# Design review of a minibinder against Vairimorpha MAD1

The target was the spindle assembly checkpoint component MAD1 from Vairimorpha.

Target sequence: MTSPLASITTDFENLKEYFIKYKKYITGILGYKIDLKDDKIILSSLYSFDSEDLLIFNINKENLELVNNSFASQFNNEIQIYLIKGGSVPAFLSAVTLNLFNQKTFT

Starting binder sequence: SEEEKELKKAREETLKELEKKLDEQEKELEKKGASISKLADFMFLKEQSKILAMAHMLKAKSAEEIKQIGETVARLMREEFLDNQ

Predicted complex (target, then binder):
């Protein structure tokens, strides 16, 4: 027999399971763990060497802007080619992923 | 009816109490030094759990049941993020 409180407990566990699977598979497919906090999009590459190596985009009413932190500064070429000239965040993120993957695989 | 008005009032009050409890849990997580990722997960599930609570409260038949739903959701969130760590 399912009580009303047992039903909400089951629904909460299902919500949790869905959220965990969603995050896991999206992270694996895109190569980034993606978090939203305080009007920022915070991306952690699966191939980064340090948990503090983050790509951060500020969200404002009109623009999505990459924060020029120390980690981002090592990708100036990728920023110029894909983000500035190409106008493509997905292309930029892919280029960063390939750069980091090559560093971890061929160093 | 007066019963429907009482249920609506109970739902509104319970959602306010739930929000307050979840805000206190968020502050507790910050005080404990939770990672930015864990805090982001908490914030997402906080919003989804409030929606879940309201869906159940709309089906509830008494103010007591409504209160129990709110207390249960608050407990489940605490267990997931604070008590199981």
């Amino acid at each position: 027999m399912t009580s009303p409180l047992a039903s909400i407990t089951t629904d909460f566990e299902n919500l949790k399971e869905y959220f965990i699977k969603y995050k896991k598979y999206i992270t694996g497919i895109l190569g980034y763990k993606i978090d939203l906090k305080d009007d920022k999009i915070i991306l952690s590459s699966l191939y980064s060497f340090d948990s503090e190596d983050l790509l951060i985009f500020n969200i404002n009413k009109e623009n999505l802007e990459l924060v020029n932190n120390s980690f981002a500064s090592q990708f100036n070429n990728e920023i110029q080619i894909y983000l500035i000239k190409g106008g493509s965040v997905p292309a930029f993120l892919s280029a960063v992923t390939l750069n980091l993957f090559n560093q971890k695989t061929f160093t | 009816s007066e019963e429907e008005k009482e249920l609506k009032k109970a739902r509104e009050e319970t959602l306010k109490e739930l929000e307050k409890k979840l805000d206190e849990q968020e502050k507790e997580l910050e005080k404990k030094g939770a990672s930015i990722s864990k805090l982001a997960d908490f914030m997402f599930l906080k919003e989804q759990s409030k929606i879940l609570a309201m869906a159940h409260m709309l089906k509830a038949k008494s103010a007591e049941e409504i209160k129990q739903i709110g207390e249960t959701v608050a407990r489940l969130m605490r267990e997931e993020f604070l008590d199981n760590q």

All structures and binding changes described here were computational predictions, and none was checked by experiment.

## 1. Q48M+I69L

Binder Q48, on helix 2, lay against target L15, while I69, on helix 3, only grazed target L5 and I8. Predicted affinity was higher, and this mutant replaced the starting design as the reference.

M48 stayed on target L15, L69 settled against L5 and I8, and binder S49 gained contact with target F12. Both replacements plausibly improved the fit to this nonpolar helical face, but their contributions were not separated.

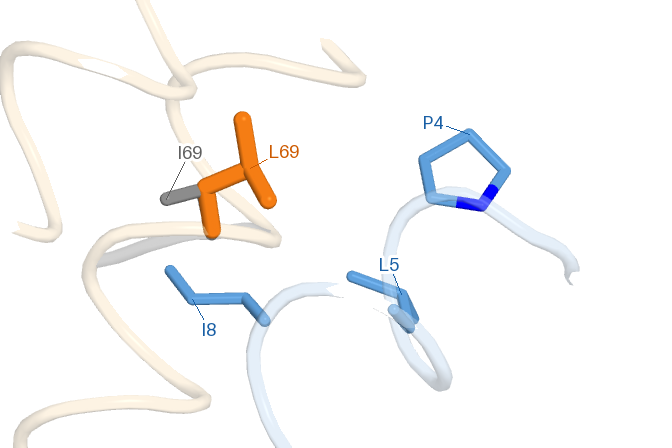
I69L is shown with target P4, L5 and I8, with the old side chain in gray, the new one in orange and target residues in blue. Throughout, dashed lines are the polar contacts of just the one model drawn; a bond that most other predictions lack is treated as absent in the text.

## 2. L69M+V73I

On binder helix 3, L69 touched target L5 and I8, and V73 also met I8. The pair was predicted to be neutral and was not kept.

I73 reached target F12 as well as I8, but M69 gave up L5. Binder L52 also lost target I8, and binder E65 lost target P4. The gains and losses in packing may have cancelled.

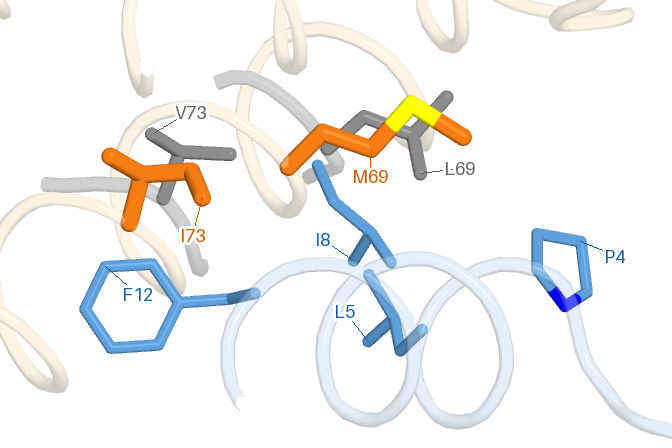
L69M+V73I is shown with target P4, L5, I8 and F12.

## 3. L52I

Binder L52, on helix 2, rested against target I8, D11 and F12. Computed binding was essentially unchanged with isoleucine, so the reference stood.

I52 kept target I8 and D11 and exchanged F12 for L15, while binder L69 picked up target P4. Moving the side-chain branch apparently traded one hydrophobic contact for another of similar value in this background.

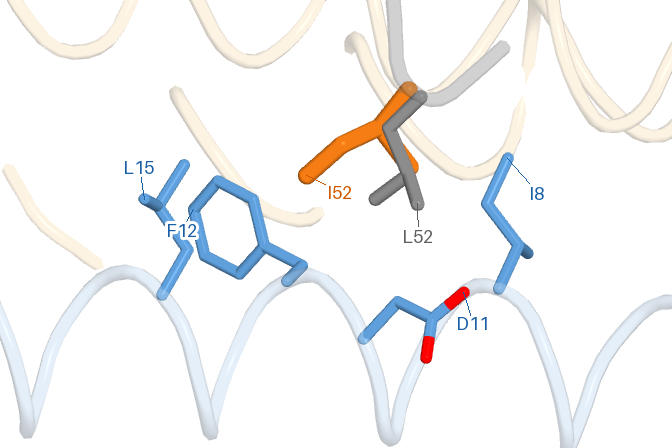
L52I is shown with target I8, D11, F12 and L15.

## 4. L76A

Binder L76, on helix 3, covered target T9 and F12. The alanine mutant performed about as well as the reference in silico and was not adopted.

A76 still touched target F12 but no longer reached T9. This suggested that the outer part of the leucine, and its contact with T9, contributed little.

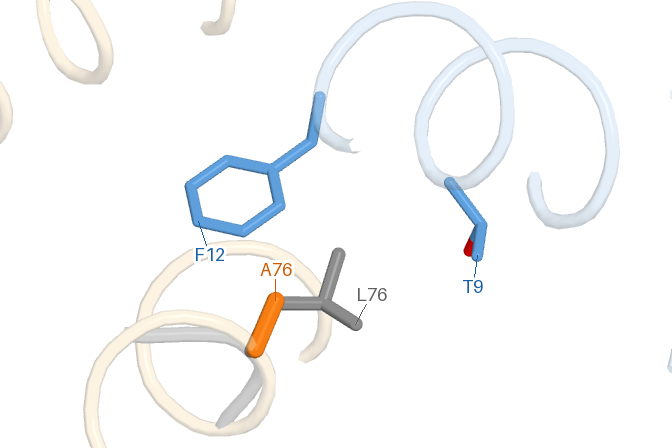
L76A is shown with target T9 and F12.

## 5. E65V

Binder E65, on helix 3, sat against target P4. Predicted binding was stronger with valine, and the mutant became the reference.

V65 kept the contact with target P4, which binder L69 now shared. Farther away, binder S37 lost its hydrogen bond to target K33. A compact nonpolar side chain probably suited the proline ring better than glutamate, whose charge is costly to shield from water.

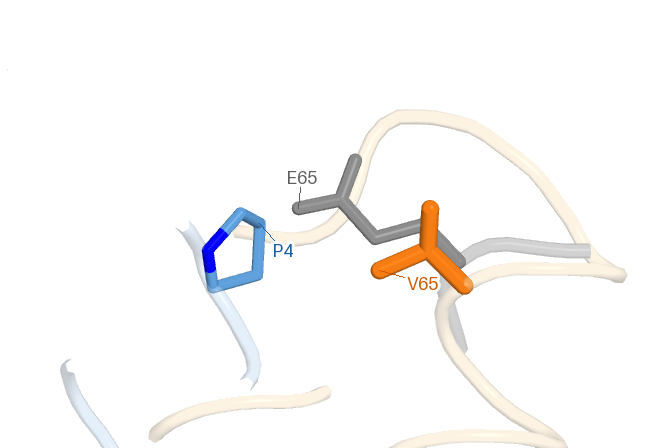
E65V is shown with target P4.

## 6. L45F+K67I

Binder L45, on helix 2, nestled against target L15 and F19, whereas K67, on helix 3, had no consistent target contact. The mutant underperformed by a wide margin in silico and was dropped.

No reliable bound arrangement emerged, so new contacts could not be assigned. Phenylalanine may have been too bulky for the leucine's site, although an effect of K67I on the binder itself could not be excluded.

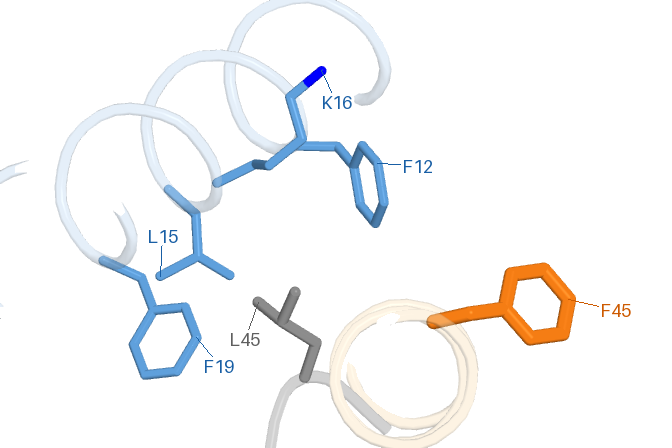
L45F is overlaid on the reference pose, with target F12, L15, K16 and F19.

## 7. S37D+A40Y

Both binder residues faced target D35 from helix 2, S37 through a hydrogen bond and A40 through packing. Computed binding went down, and the reference was retained.

D37 formed a salt bridge with target K33 but also brought negative charge close to D35. Y40 spread across target D35, K37 and I42, while binder L39 lost its contact with target K37. Charge repulsion or crowding by the ring could have outweighed the added contacts.

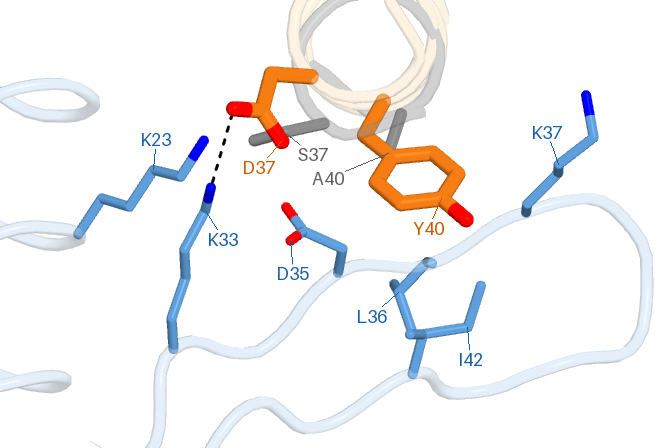
S37D+A40Y is shown with target K23, K33, D35, L36, K37 and I42.

## 8. L52I

This replacement recurred on the reference carrying V65, in which binder L52 still touched target I8, D11 and F12. Here it was predicted to be deleterious, and leucine stayed.

I52 again exchanged target F12 for L15, and binder S37 regained its hydrogen bond to target K33. The contacts did not explain why the same exchange had been neutral in mutant 3.

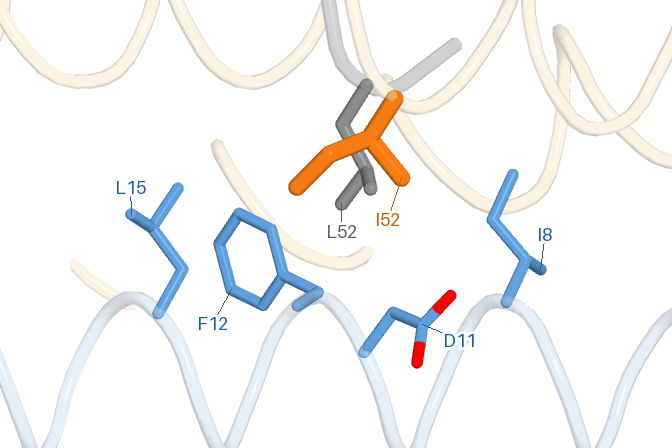
L52I is shown among target I8, D11, F12 and L15.

## 9. I36V+D41E

On binder helix 2, I36 lightly brushed target K37, I42 and L54. Binder D41 leaned on target F19 and formed a salt bridge with K23, close to the like-charged D35. Predicted affinity was far lower, and neither replacement was kept.

The mutant could not be placed on the target with confidence. The longer glutamate may have fitted poorly between target K23 and D35, or the smaller valine may have loosened the edge of the interface.

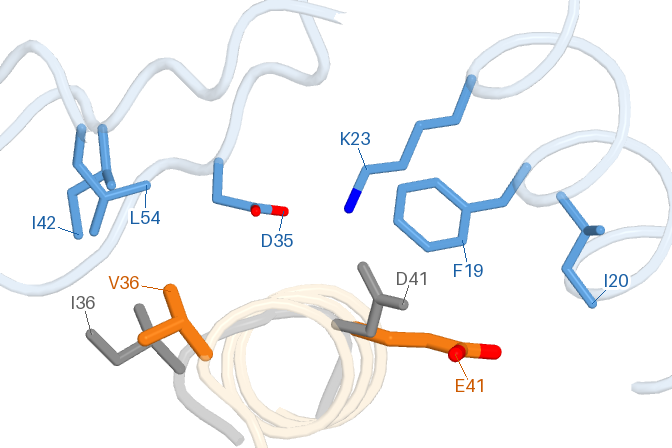
I36V+D41E is overlaid on the reference pose, with target F19, I20, K23, D35, I42 and L54.

## 10. F44Y+H56N

Binder F44, on helix 2, lay against target F19. Farther along that helix, H56 touched target S7 and I8 and hydrogen-bonded to D11. Computed binding went down sharply, leaving the reference in place.

Y44 still met target F19, and N56 kept I8 and the bond to D11 while exchanging S7 for P4. Binder L52 lost target I8 and F12 and gained L15, and binder V65 moved from target P4 to L5. These shifts suggested a disturbed fit along the target helix, which could have come from the added hydroxyl, the loss of the histidine ring, or both.

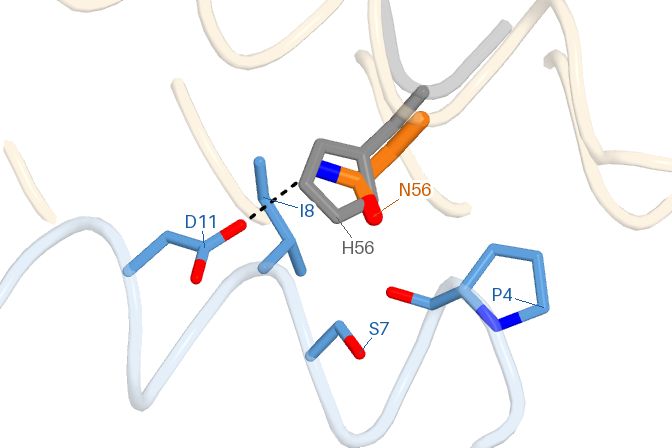
H56N is shown with target P4, S7, I8 and D11.

## 11. H56T

This mutant changed only binder H56, the neighbor of target S7 and I8 and the hydrogen-bond partner of D11. Predicted binding was weaker, so histidine remained.

T56 touched target P4 and I8 but lost S7 and the bond to D11, and binder V65 lost target P4. Threonine was probably too short to fill the histidine's role. N56 had kept the bond yet shown the same S7 and P4 losses, so the shape of the ring may also have mattered.

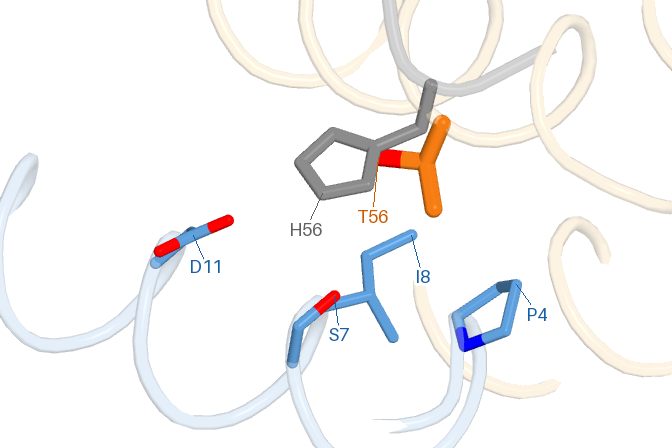
H56T is shown with target P4, S7, I8 and D11.

## 12. L45F+V65T

Binder L45 contacted target L15 and F19 from helix 2, and V65 contacted target P4 from helix 3. The combination was predicted to be strongly deleterious and was set aside.

F45 kept both contacts and added target K16, T65 stayed on P4, and binder S49 lost target F12. Both mutants containing L45F fared very poorly, which pointed to excess bulk at this position. However, L45F was never tried alone, and threonine's polar hydroxyl may have added to the loss.

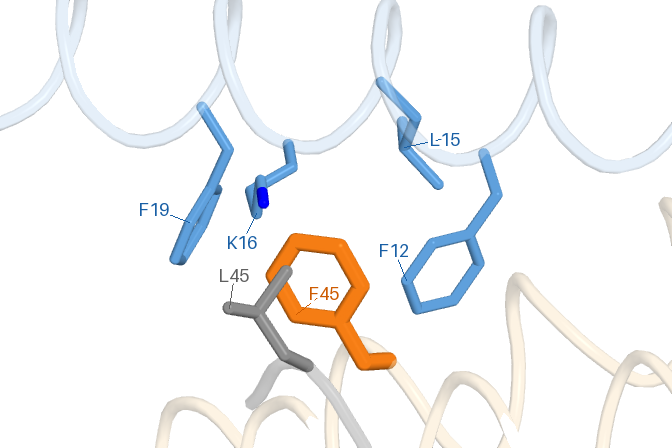
L45F is shown with target F12, L15, K16 and F19.

## 13. M43Q+L52I

On binder helix 2, M43 had no lasting contact with the target, while L52 touched target I8, D11 and F12. The mutant outperformed the reference in silico, and both replacements were carried forward.

Q43 lay along target K37 and hydrogen-bonded to both the backbone and the side chain of D38, a loop residue. I52 again traded target F12 for L15. Because L52I alone had been unfavorable on the same reference in mutant 8, the gain most likely came from M43Q. Its amide offered the loop a hydrogen-bond donor, which the methionine side chain lacked.

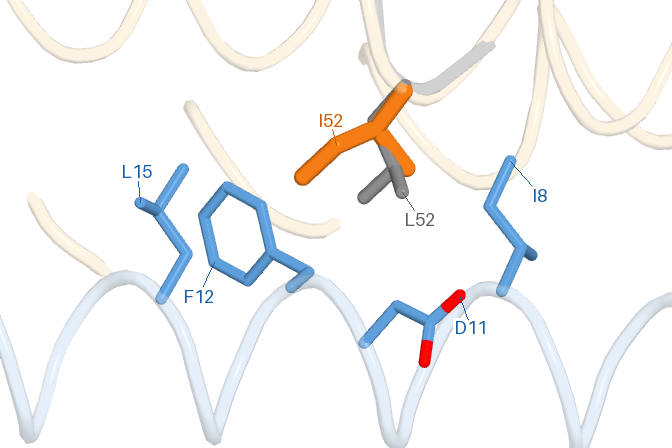
L52I is shown beside target I8, D11, F12 and L15.

## 14. K20A

Binder K20 sat on helix 1 and made no persistent contact with the target. Predicted affinity stayed about level, and the reference did not change.

A20 likewise remained out of the interface, which was probably why removing the charge had so little effect.

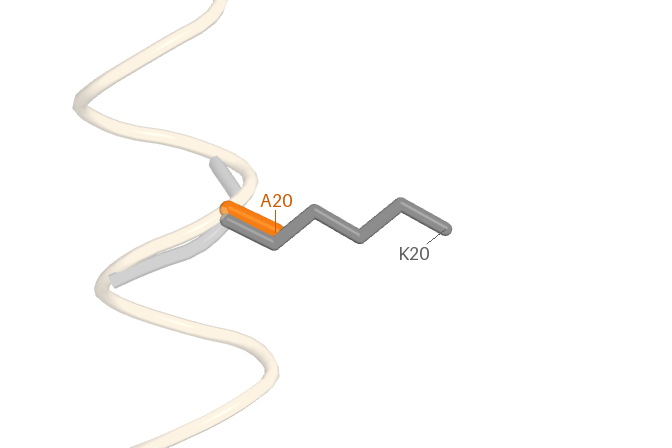
K20A is shown with no target residue near enough to be drawn.

## 15. L69V+L76K

On binder helix 3, L69 spanned target P4, L5 and I8, and L76 covered target T9 and F12. This mutant underperformed in silico and was not kept.

V69 reached only target I8. K76 preserved the leucine's contacts and added a salt bridge with target E13. Since position 76 had tolerated alanine, lost packing at position 69 was the likelier cause, although a charge beside target F12 could also have been costly.

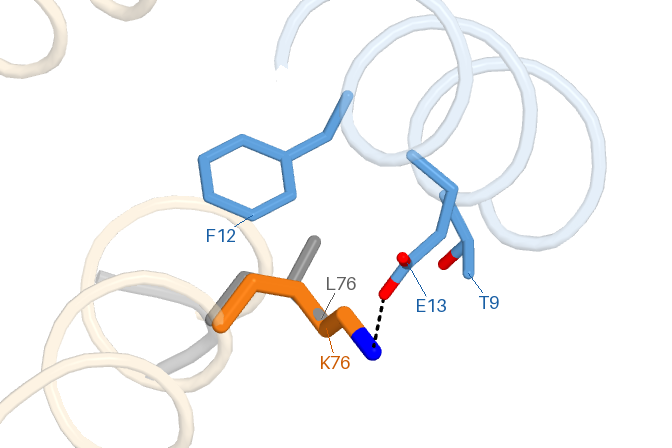
L76K is shown with target T9, F12 and E13.

## 16. L39Y+I52K

On binder helix 2, L39 rested on target K37, and I52 met target I8, D11 and L15. Predicted binding was much weaker, and the reference stood.

The modelled complex was too uncertain for contacts to be read. Lysine could in principle have paired with target D11, but burying its charge between I8 and L15 was probably unfavorable. The larger tyrosine may also have contributed.

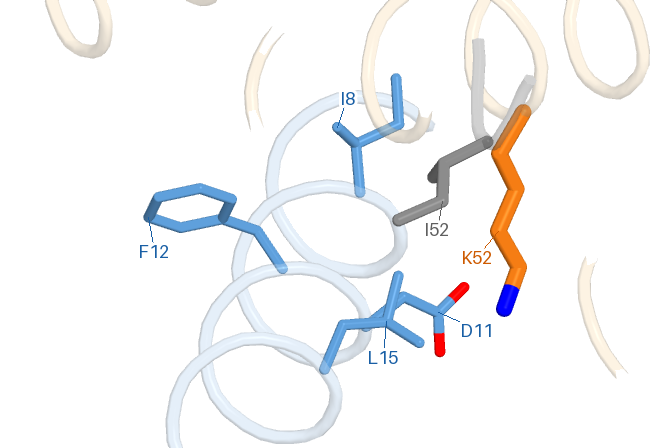
I52K is shown with target I8, D11, F12 and L15.

## The best design and what the target favored

The best design was mutant 13, which carried M43Q+Q48M+L52I+E65V+I69L relative to the start. Its predicted affinity was far higher than that of the starting design, and its interface was modelled with confidence.

Final binder sequence: SEEEKELKKAREETLKELEKKLDEQEKELEKKGASISKLADFQFLKEMSKIIAMAHMLKAKSAEVIKQLGETVARLMREEFLDNQ

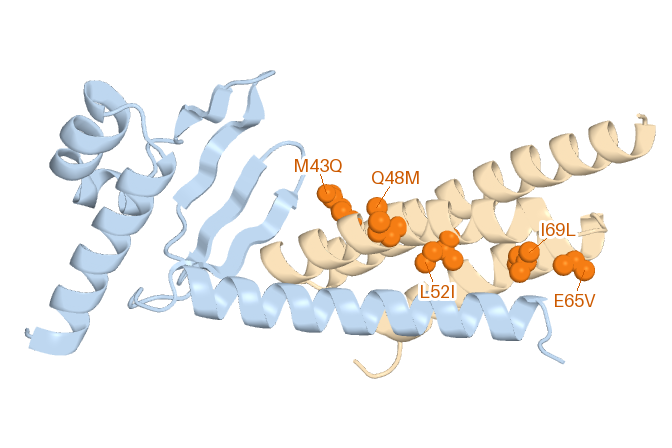
The whole final complex is shown with the target in pale blue, the binder in pale orange and the side chains that differ from the start as orange spheres.

The predictions favored close nonpolar coverage of the target's helical stripe of P4, L5, I8, F12, L15 and F19. Binder V65 and L69 covered one end, where a compact hydrophobic residue at 65 and leucine at 69 appeared to fit best. Binder I52, V73 and M77 lined the middle, and F44, L45 and M48 covered the other end. At position 52, leucine did at least as well as isoleucine when compared directly, and position 76 tolerated a much smaller side chain.

Around this stripe, the predictions favored polar groups with the reach to meet a partner, notably binder H56 for target D11 and binder Q43 for target D38. The best design also kept hydrogen bonds from binder S37 to target K33 and D35, and salt bridges from binder D41 and E80 to target K23 and K16, respectively. The individual value of these retained pairings was not tested.

The clearest single replacement to avoid was H56T. Paired replacements argued more tentatively against aromatic bulk at binder positions 39, 40 and especially 45, a hydroxyl on F44, a charge at 52, shorter residues at 36 and 69, and an added or lengthened acid near target D35. An extra salt bridge did not ensure stronger predicted binding when existing packing was lost along with it.